Designing a minibinder against a nuclear transport factor 2 family protein

The target, a nuclear transport factor 2 family protein from Bacteroidota (possibly one domain of it): MIVKNKEVVRRINEGFGANDVDKILSCLADDIKWTIAGYSTAVGKEEFRKEIHNEDFEGIPVITIKNEIAEGDHVAVEGFVQSTIKGGEIFEAFFHNTYRLEDGKIKEMTSYVVPKK

The starting binder, 92 residues long: SYANASIARYPKALFYQLLHRFREAREGPLGLSKEEAKEKLYREMSRELTKAELILLLRFVKRKIGEFPPEDQEVAQIQIEIAEELLEEMAQ

The two are predicted to dock like this:
């Protein structure tokens, strides 16, 4: 179970690293609840799809996973992301994502983002 | 472009954080004038935001300003003016 939960989380991150929306959405429960801590919550795959599209960015994000911890139905990932803004400027941030899985699908996802200064 | 889950909503969050600061400067204990509050926000943005953050903020606010309530639109315009000024200075 823990190994399978880590594989699902690795799969969704591979999807982000390849701009593969179908792979990303295949990892989610239909009623996925996605919270960005301190800011907002999105519910459902359609809202998730809308929220991961950002027209200010171009190309494929470069995602570096620093650490991955699993316990029970939860996985936590910490890492670093580099994304290109249209025009060439690079936006960099540290992130921490917590995932709760149910039946091999991500049911809840909480994101913490700290821009690199 | 697709999907940067960790950062996709950051520009929106930044806008509202700065909007709240401006309003607190105007309506809070300091009771600053509009020009004083704008100068304070300019110094904060200059100190705290990178070039990348200024670009993201500017593009988000310009794209969304017509969708904000009128009271938010005035503060949004101030943020645009400051971000443009700071980006111009960085280019020199």

All structures and binding effects here were model predictions, and experiments might show something different.

1. The first candidate combined Y2F and E53Y. In the starting binder, Tyr2 of the N-terminal loop rested on target Asn19 and Val21, while Glu53 in helix 3 touched target Pro115 and formed a salt bridge with Lys117. The pair was predicted to weaken binding and was dropped. The binder shifted, with Phe2 settling among target Phe16, Trp34, Ile63, Phe95, Asn97 and Met109. Tyr53 lay against target Phe91 and Pro115, and binder Ala8 lost its backbone hydrogen bond to target Asn54. The rearrangement may have cost more than the new packing returned, but neither edit could be blamed alone.

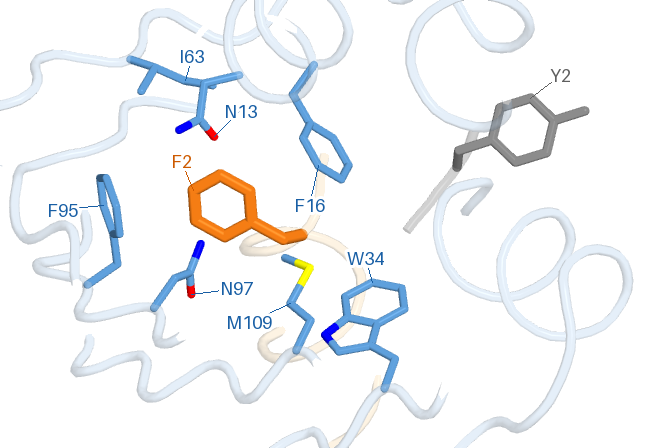
Y2F with the old binder laid onto the new pose, the old side chain gray, the new one orange, and target residues including Phe16, Trp34 and Phe95 blue. These views use one predicted model apiece and draw its polar contacts as dashes; some don't hold up in repeat predictions, and the text doesn't count them.

2. Next came R9M with K51R. Binder Arg9, in helix 1, touched target Ile36, hydrogen-bonded to Ser40 and paired with Glu51; binder Lys51, in helix 3, leaned on target Glu89. Predicted binding was essentially unchanged, so the starting sequence remained the working design. Met9 lay along target Trp34, Ile36 and Glu51 without the polar bonds, and Arg51 made a salt bridge with target Glu89. Either methionine's long chain was an adequate substitute, or the two edits offset each other.

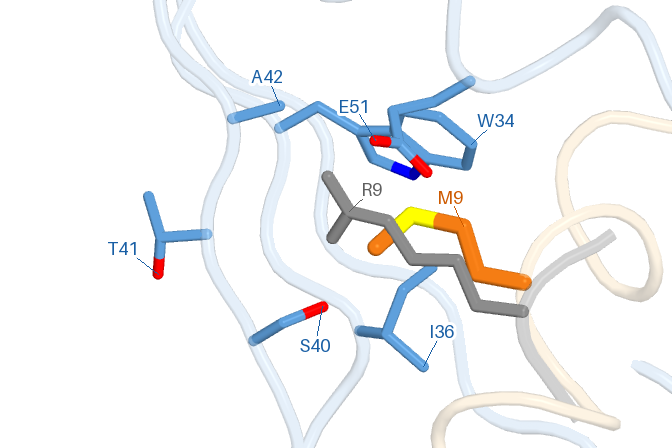
R9M beside target Trp34, Ile36, Ser40 and Glu51.

3. I7V shortened a helix 1 side chain that touched target Phe57 and Phe91. This candidate was predicted to bind more tightly and became the working design. Val7 kept the contact with target Phe91 but not with Phe57. A lost contact did not by itself explain the gain, though a smaller branched group may have fitted more easily beside the aromatic rings.

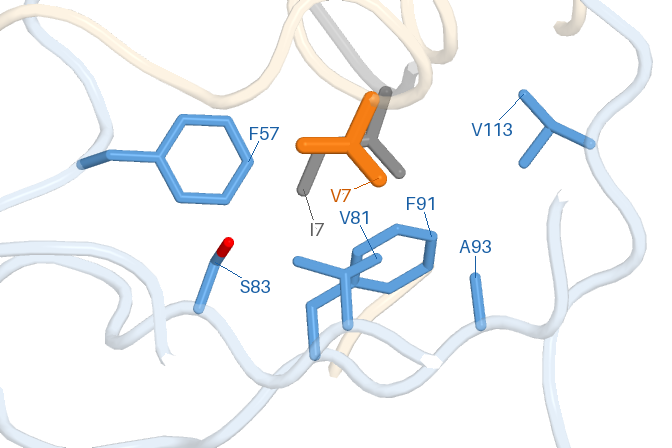
I7V with target Phe57, Val81, Phe91 and Val113.

4. Y2E put an acid in place of the binder's loop tyrosine, which now lay against target Val21, Ile52 and His53. The edit was computed to be about neutral and was not kept. Glu2 gave up the ring's packing and formed a main-chain hydrogen bond with target Asn54, replacing the one from binder Ser1. The loop seemed able to compensate by rearranging its contacts.

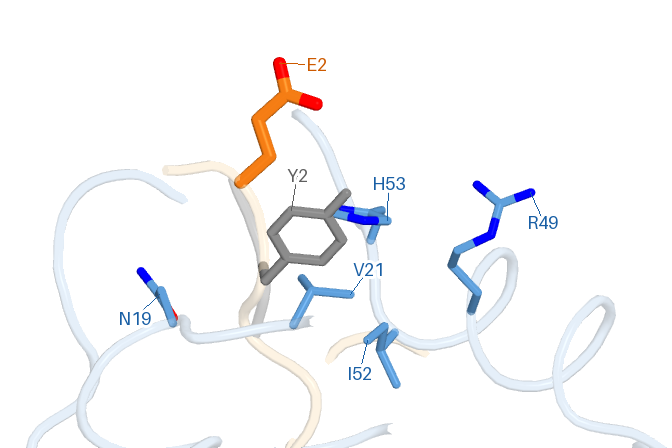
Y2E near target Asn19, Val21, Ile52 and His53.

5. E53K reversed the charge of binder Glu53, which touched target Pro115 and paired with Lys117. The result was a large predicted loss, and the edit was discarded. Lys53 hydrogen-bonded to the backbone of target Lys116, but the salt bridge and proline contact disappeared, as did some helix 1 contacts. A positive charge beside target Lys116 and Lys117 probably turned attraction into repulsion.

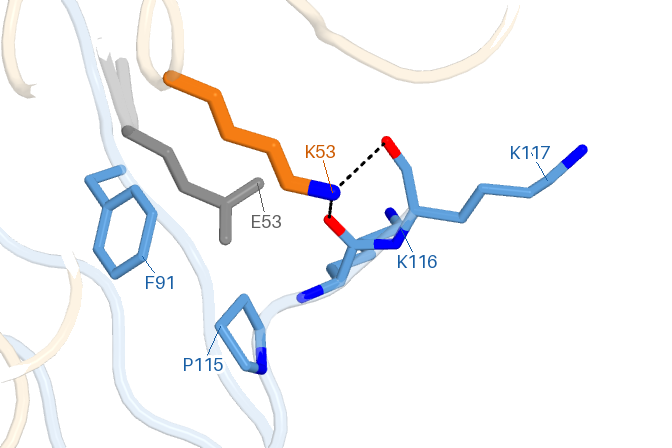
E53K with target Phe91, Pro115, Lys116 and Lys117.

6. A5G and E53M were tried together. Binder Ala5, in the N-terminal loop, sat against target Phe16 and Trp34, and binder Glu53 still met target Pro115 and Lys117. The pair was predicted to strengthen binding, and both edits joined I7V in the working design. Gly5 only grazed the target, Met53 kept the Pro115 contact, and the binder's first two residues formed hydrogen bonds with target His53. Glycine may have let the loop resettle, and methionine may have suited the nonpolar proline ring, but their shares could not be separated. The salt bridge was evidently dispensable in this combination.

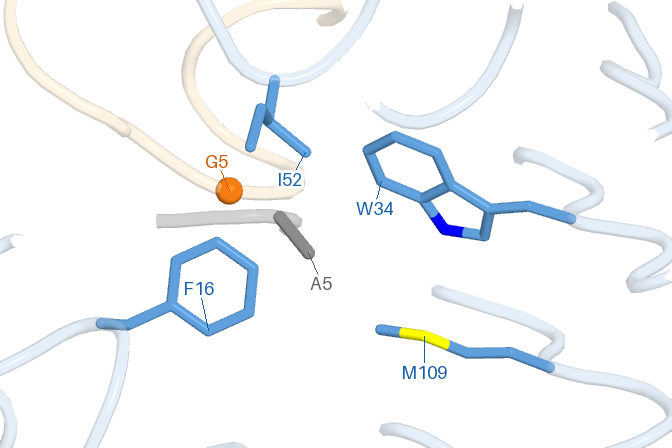
A5G beside target Phe16, Trp34, Ile52 and Met109.

7. R9V replaced the binder arginine that stretched along target Trp34 and Ile36, paired with Glu51, and hydrogen-bonded to Ser40 and the Trp34 backbone. The candidate was predicted to bind more weakly, so Arg9 stayed. Val9 touched target Ile36 and Glu51 but made none of the polar bonds. Since methionine had been tolerated alongside K51R, reach may have mattered here as well as charge, and valine offered neither.

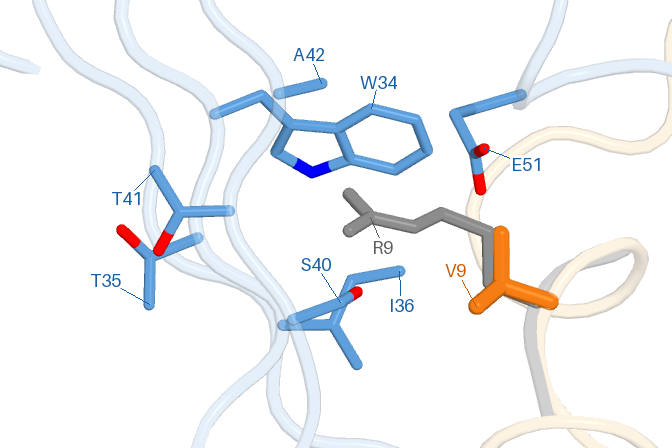
R9V among target Trp34, Ile36, Ser40 and Glu51.

8. This candidate carried N4D and R59N. Binder Asn4 touched target Phe57 and shared a main-chain hydrogen bond with Ile52; binder Arg59, in helix 3, lay against target Asp56 and bonded to the Lys86 backbone. Together the edits were computed to be unfavorable, and neither was retained. Asp4 moved to target Pro61 and Val81, while Asn59 scarcely reached the target. A carboxylate among nonpolar groups, or the loss of a long cation beside an acid, could each have been responsible.

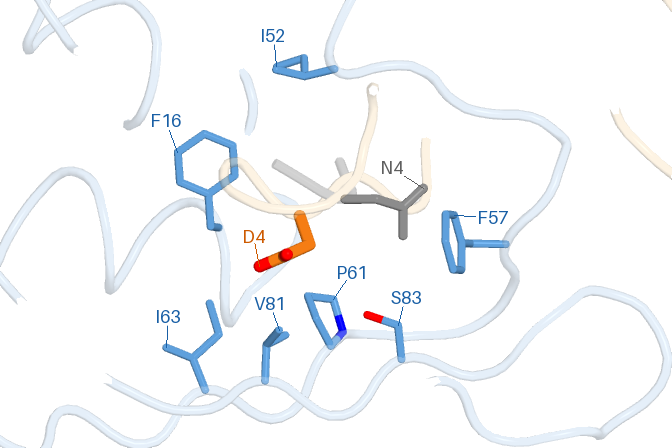
N4D with target Ile52, Phe57, Pro61 and Val81.

9. T50R changed the binder loop between helices 2 and 3, where threonine rested against target Lys117. The edit was expected to hurt and was left out. Arg50 made only glancing contact with that lysine, and the binder's N-terminal contacts also changed. Like charges probably kept the two side chains apart, echoing E53K.

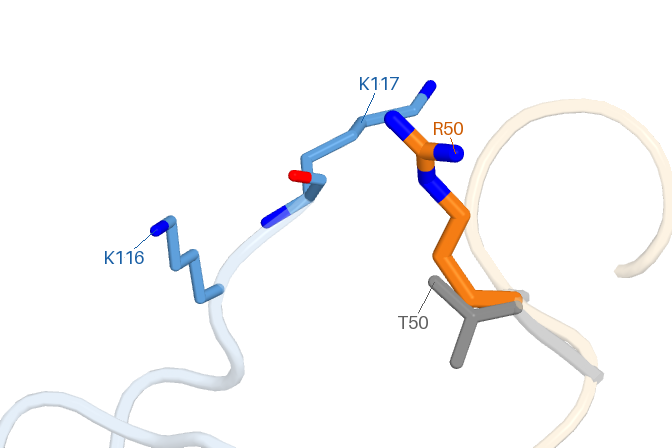
T50R next to target Lys116 and Lys117.

10. Y16L removed a helix 1 ring that lay against target Tyr39. Predicted affinity hardly moved, and the working design kept its tyrosine. Leu16 found no lasting partner on the target, which suggested that this aromatic contact contributed little.

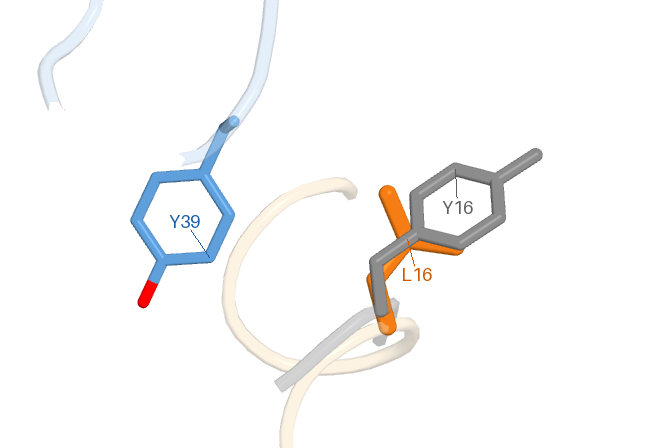
Y16L and target Tyr39.

11. Q17H was paired with L56Y. Binder Gln17, in helix 1, touched and hydrogen-bonded to target Tyr39, while binder Leu56, in helix 3, nestled among target Phe57, Ile85 and Phe91. The candidate was predicted to bind far more weakly and was rejected. The binder could not be placed reliably on the target, so no new contacts could be read. A bulky, hydroxyl-bearing ring may have overcrowded the leucine's hydrophobic site, although Q17H could also have contributed.

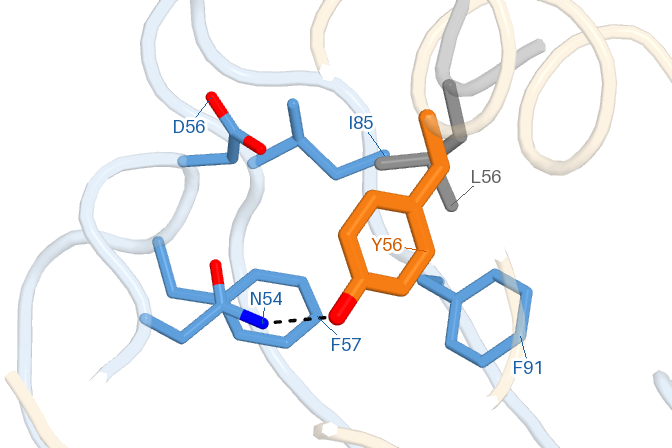
L56Y with target Phe57, Ile85 and Phe91.

12. K51Q neutralized the binder lysine that leaned on target Glu89. A predicted loss followed, and Lys51 was retained. Gln51 still touched the glutamate and even hydrogen-bonded to it. A neutral amide apparently did not replace the attraction between opposite charges, a reading consistent with the tolerance of arginine in the second candidate.

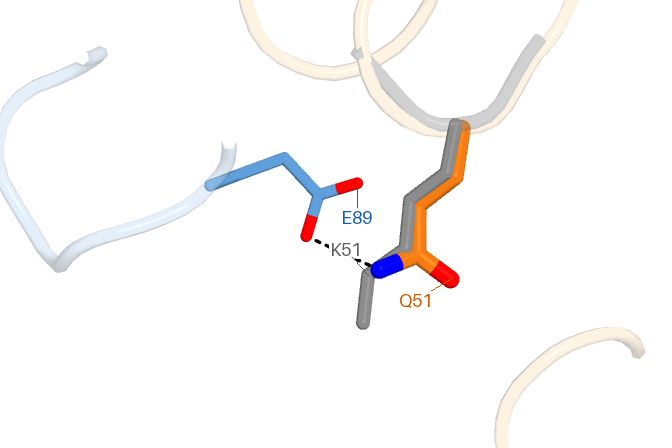
K51Q beside target Glu89.

13. A8D altered a helix 1 alanine that sat against target Ile52 and His53, with its backbone hydrogen-bonded to Asn54. The edit was computed to be strongly unfavorable and was set aside. Asp8 preserved that bond and the Ile52 contact but leaned on target Asn54 instead of His53, and the binder's N-terminus lost its hydrogen bonds to His53. The site probably had little room for a larger group, particularly a charged one that needed water around it.

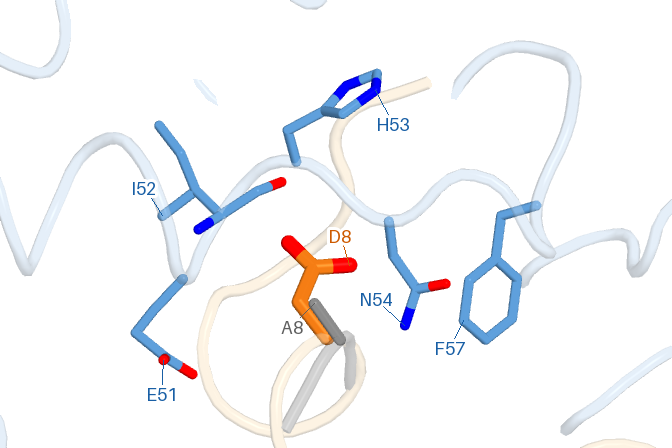
A8D among target Glu51, Ile52, His53 and Asn54.

14. Y10H exchanged a helix 1 tyrosine that covered target Phe91, Val113 and Pro115 for histidine. This was predicted to weaken binding greatly, so Tyr10 stayed. His10 left that patch for target Tyr39, and the binder shifted position. The smaller, more polar ring likely could not fill a hydrophobic surface that helped hold the binder in place.

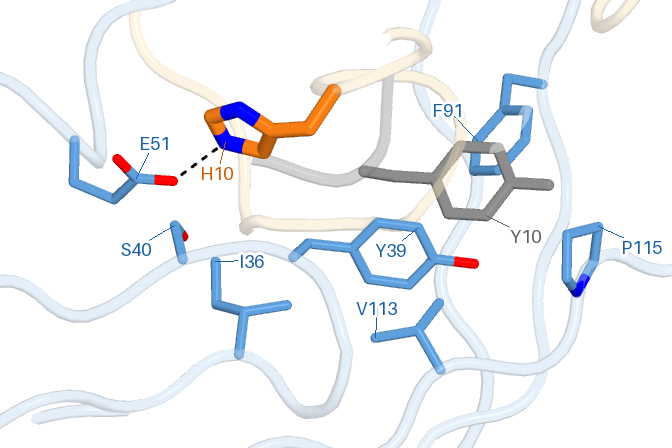
Y10H with target Tyr39, Phe91, Val113 and Pro115.

15. S6F enlarged a serine at the start of helix 1 that only brushed target Trp34, Ile36, Ser111 and Val113. Computed binding stayed about level, and the edit was not adopted. Phe6 reached target Phe16, Trp34, Ile63, Val81 and Phe95, while the binder's N-terminus lost its hydrogen bonds to target His53 and its contact with Glu58. The added hydrophobic packing may have been cancelled by the disturbance to the loop.

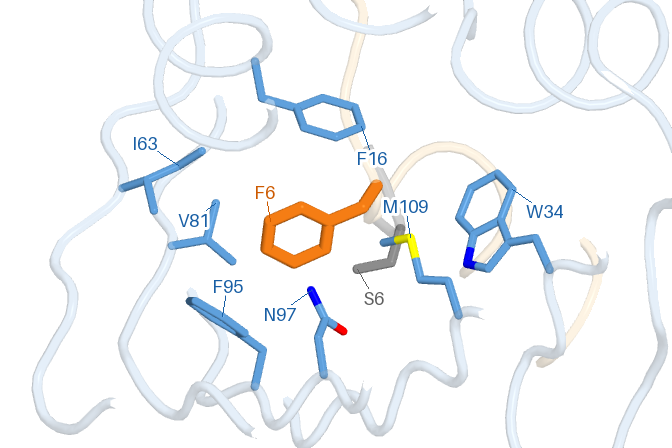
S6F among target Phe16, Trp34, Ile63, Val81 and Phe95.

16. S1H and A52I came together. Binder Ser1 hydrogen-bonded to target His53, and binder Ala52, in helix 3, touched target Phe91. No appreciable change in binding was predicted, and the working design stood. His1 lost the hydrogen bond. Ile52 reached target Glu89 as well as Phe91, but binder Lys51 and Ile55 let go of Glu89, so the contacts seemed mainly to have been redistributed.

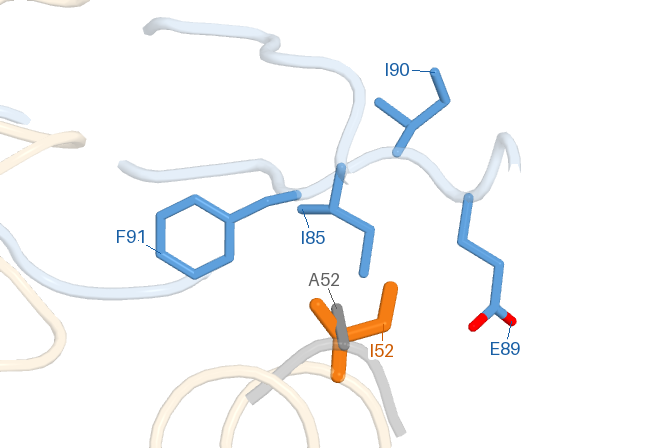
A52I near target Ile85, Glu89 and Phe91.

17. F60M replaced a helix 3 phenylalanine that just skimmed target Asp56. The edit gave a predicted gain and entered the working design. Met60 was equally marginal to the interface, although binder Lys12, over in helix 1, gained a contact with target Tyr39. The local contacts did not explain the result; a small adjustment between the binder's own helices was one possibility.

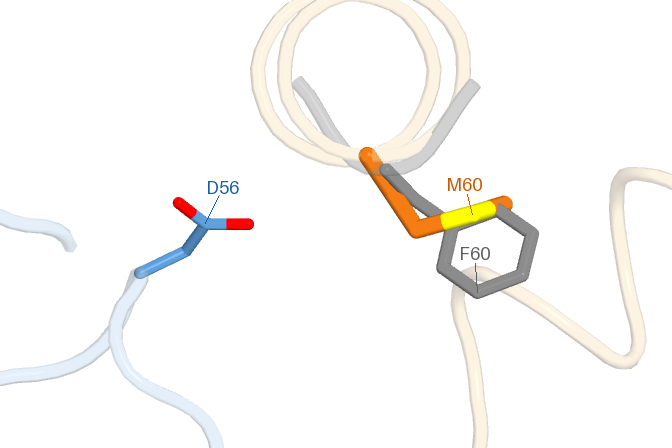
F60M and target Asp56.

18. A8L was combined with P11T, both in helix 1. Binder Ala8 still sat against target Ile52 and His53 and bonded through its backbone to Asn54, which binder Pro11 touched lightly. The pair was expected to hurt binding severely and was not kept. Leu8 touched only target Asn54, without the hydrogen bond, Thr11 made no consistent contact, and binder Tyr2 swung toward target Phe16 and Trp34. Crowding at position 8 would fit both this result and A8D, though removing the proline might also have altered the helix.

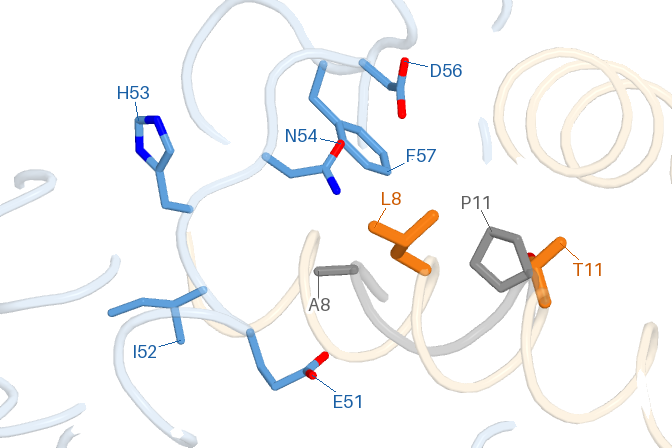
A8L and P11T with target Ile52, His53, Asn54 and Phe57.

The best design overall was candidate 17, which carried A5G, I7V, E53M and F60M. It was predicted to bind far more tightly than the starting binder, and its interface was modelled with confidence.

Its sequence: SYANGSVARYPKALFYQLLHRFREAREGPLGLSKEEAKEKLYREMSRELTKAMLILLLRMVKRKIGEFPPEDQEVAQIQIEIAEELLEEMAQ

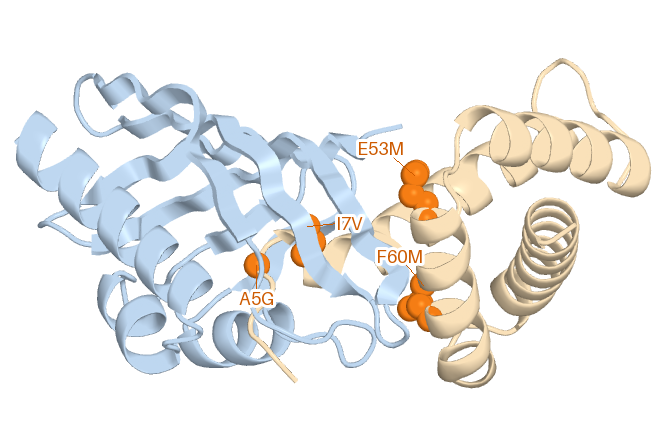
The whole final complex, with the target pale blue, the binder pale orange and the side chains that differ from the start as orange spheres.

The predictions favored an interface carried by the binder's N-terminal loop, helix 1 and helix 3, with closely fitted nonpolar groups around target Phe57, Phe91 and Pro115. In helix 1, that meant valine over isoleucine at 7, a small alanine at 8 beside target Ile52 to Asn54, and a large aromatic ring at 10. Position 9 suited a long side chain, with arginine also supplying bonds to target Ser40 and Glu51. In helix 3, the favored design kept leucine at 56 and placed methionine at 53, the latter tested only together with glycine at 5.

Around this center, the predictions favored a positive residue at binder position 51, facing target Glu89. The best design also retained Arg59 and Arg63 near target Glu55 and Asp56, and Asn4 with its backbone bond to target Ile52, though none of these binder residues was tested alone. Binder positions 2, 6 and 16 each tolerated a substantial edit, and extra packing did not by itself bring a predicted gain.

The clearest things to avoid, by these predictions, were positive charge at binder positions 50 and 53 near target Lys117, a short branched residue at 9, a smaller polar ring at 10, loss of the charge at 51, and an acid at 8. Paired edits also cast doubt on extra bulk at 8 and 56, an acid at 4, and a short neutral side chain at 59.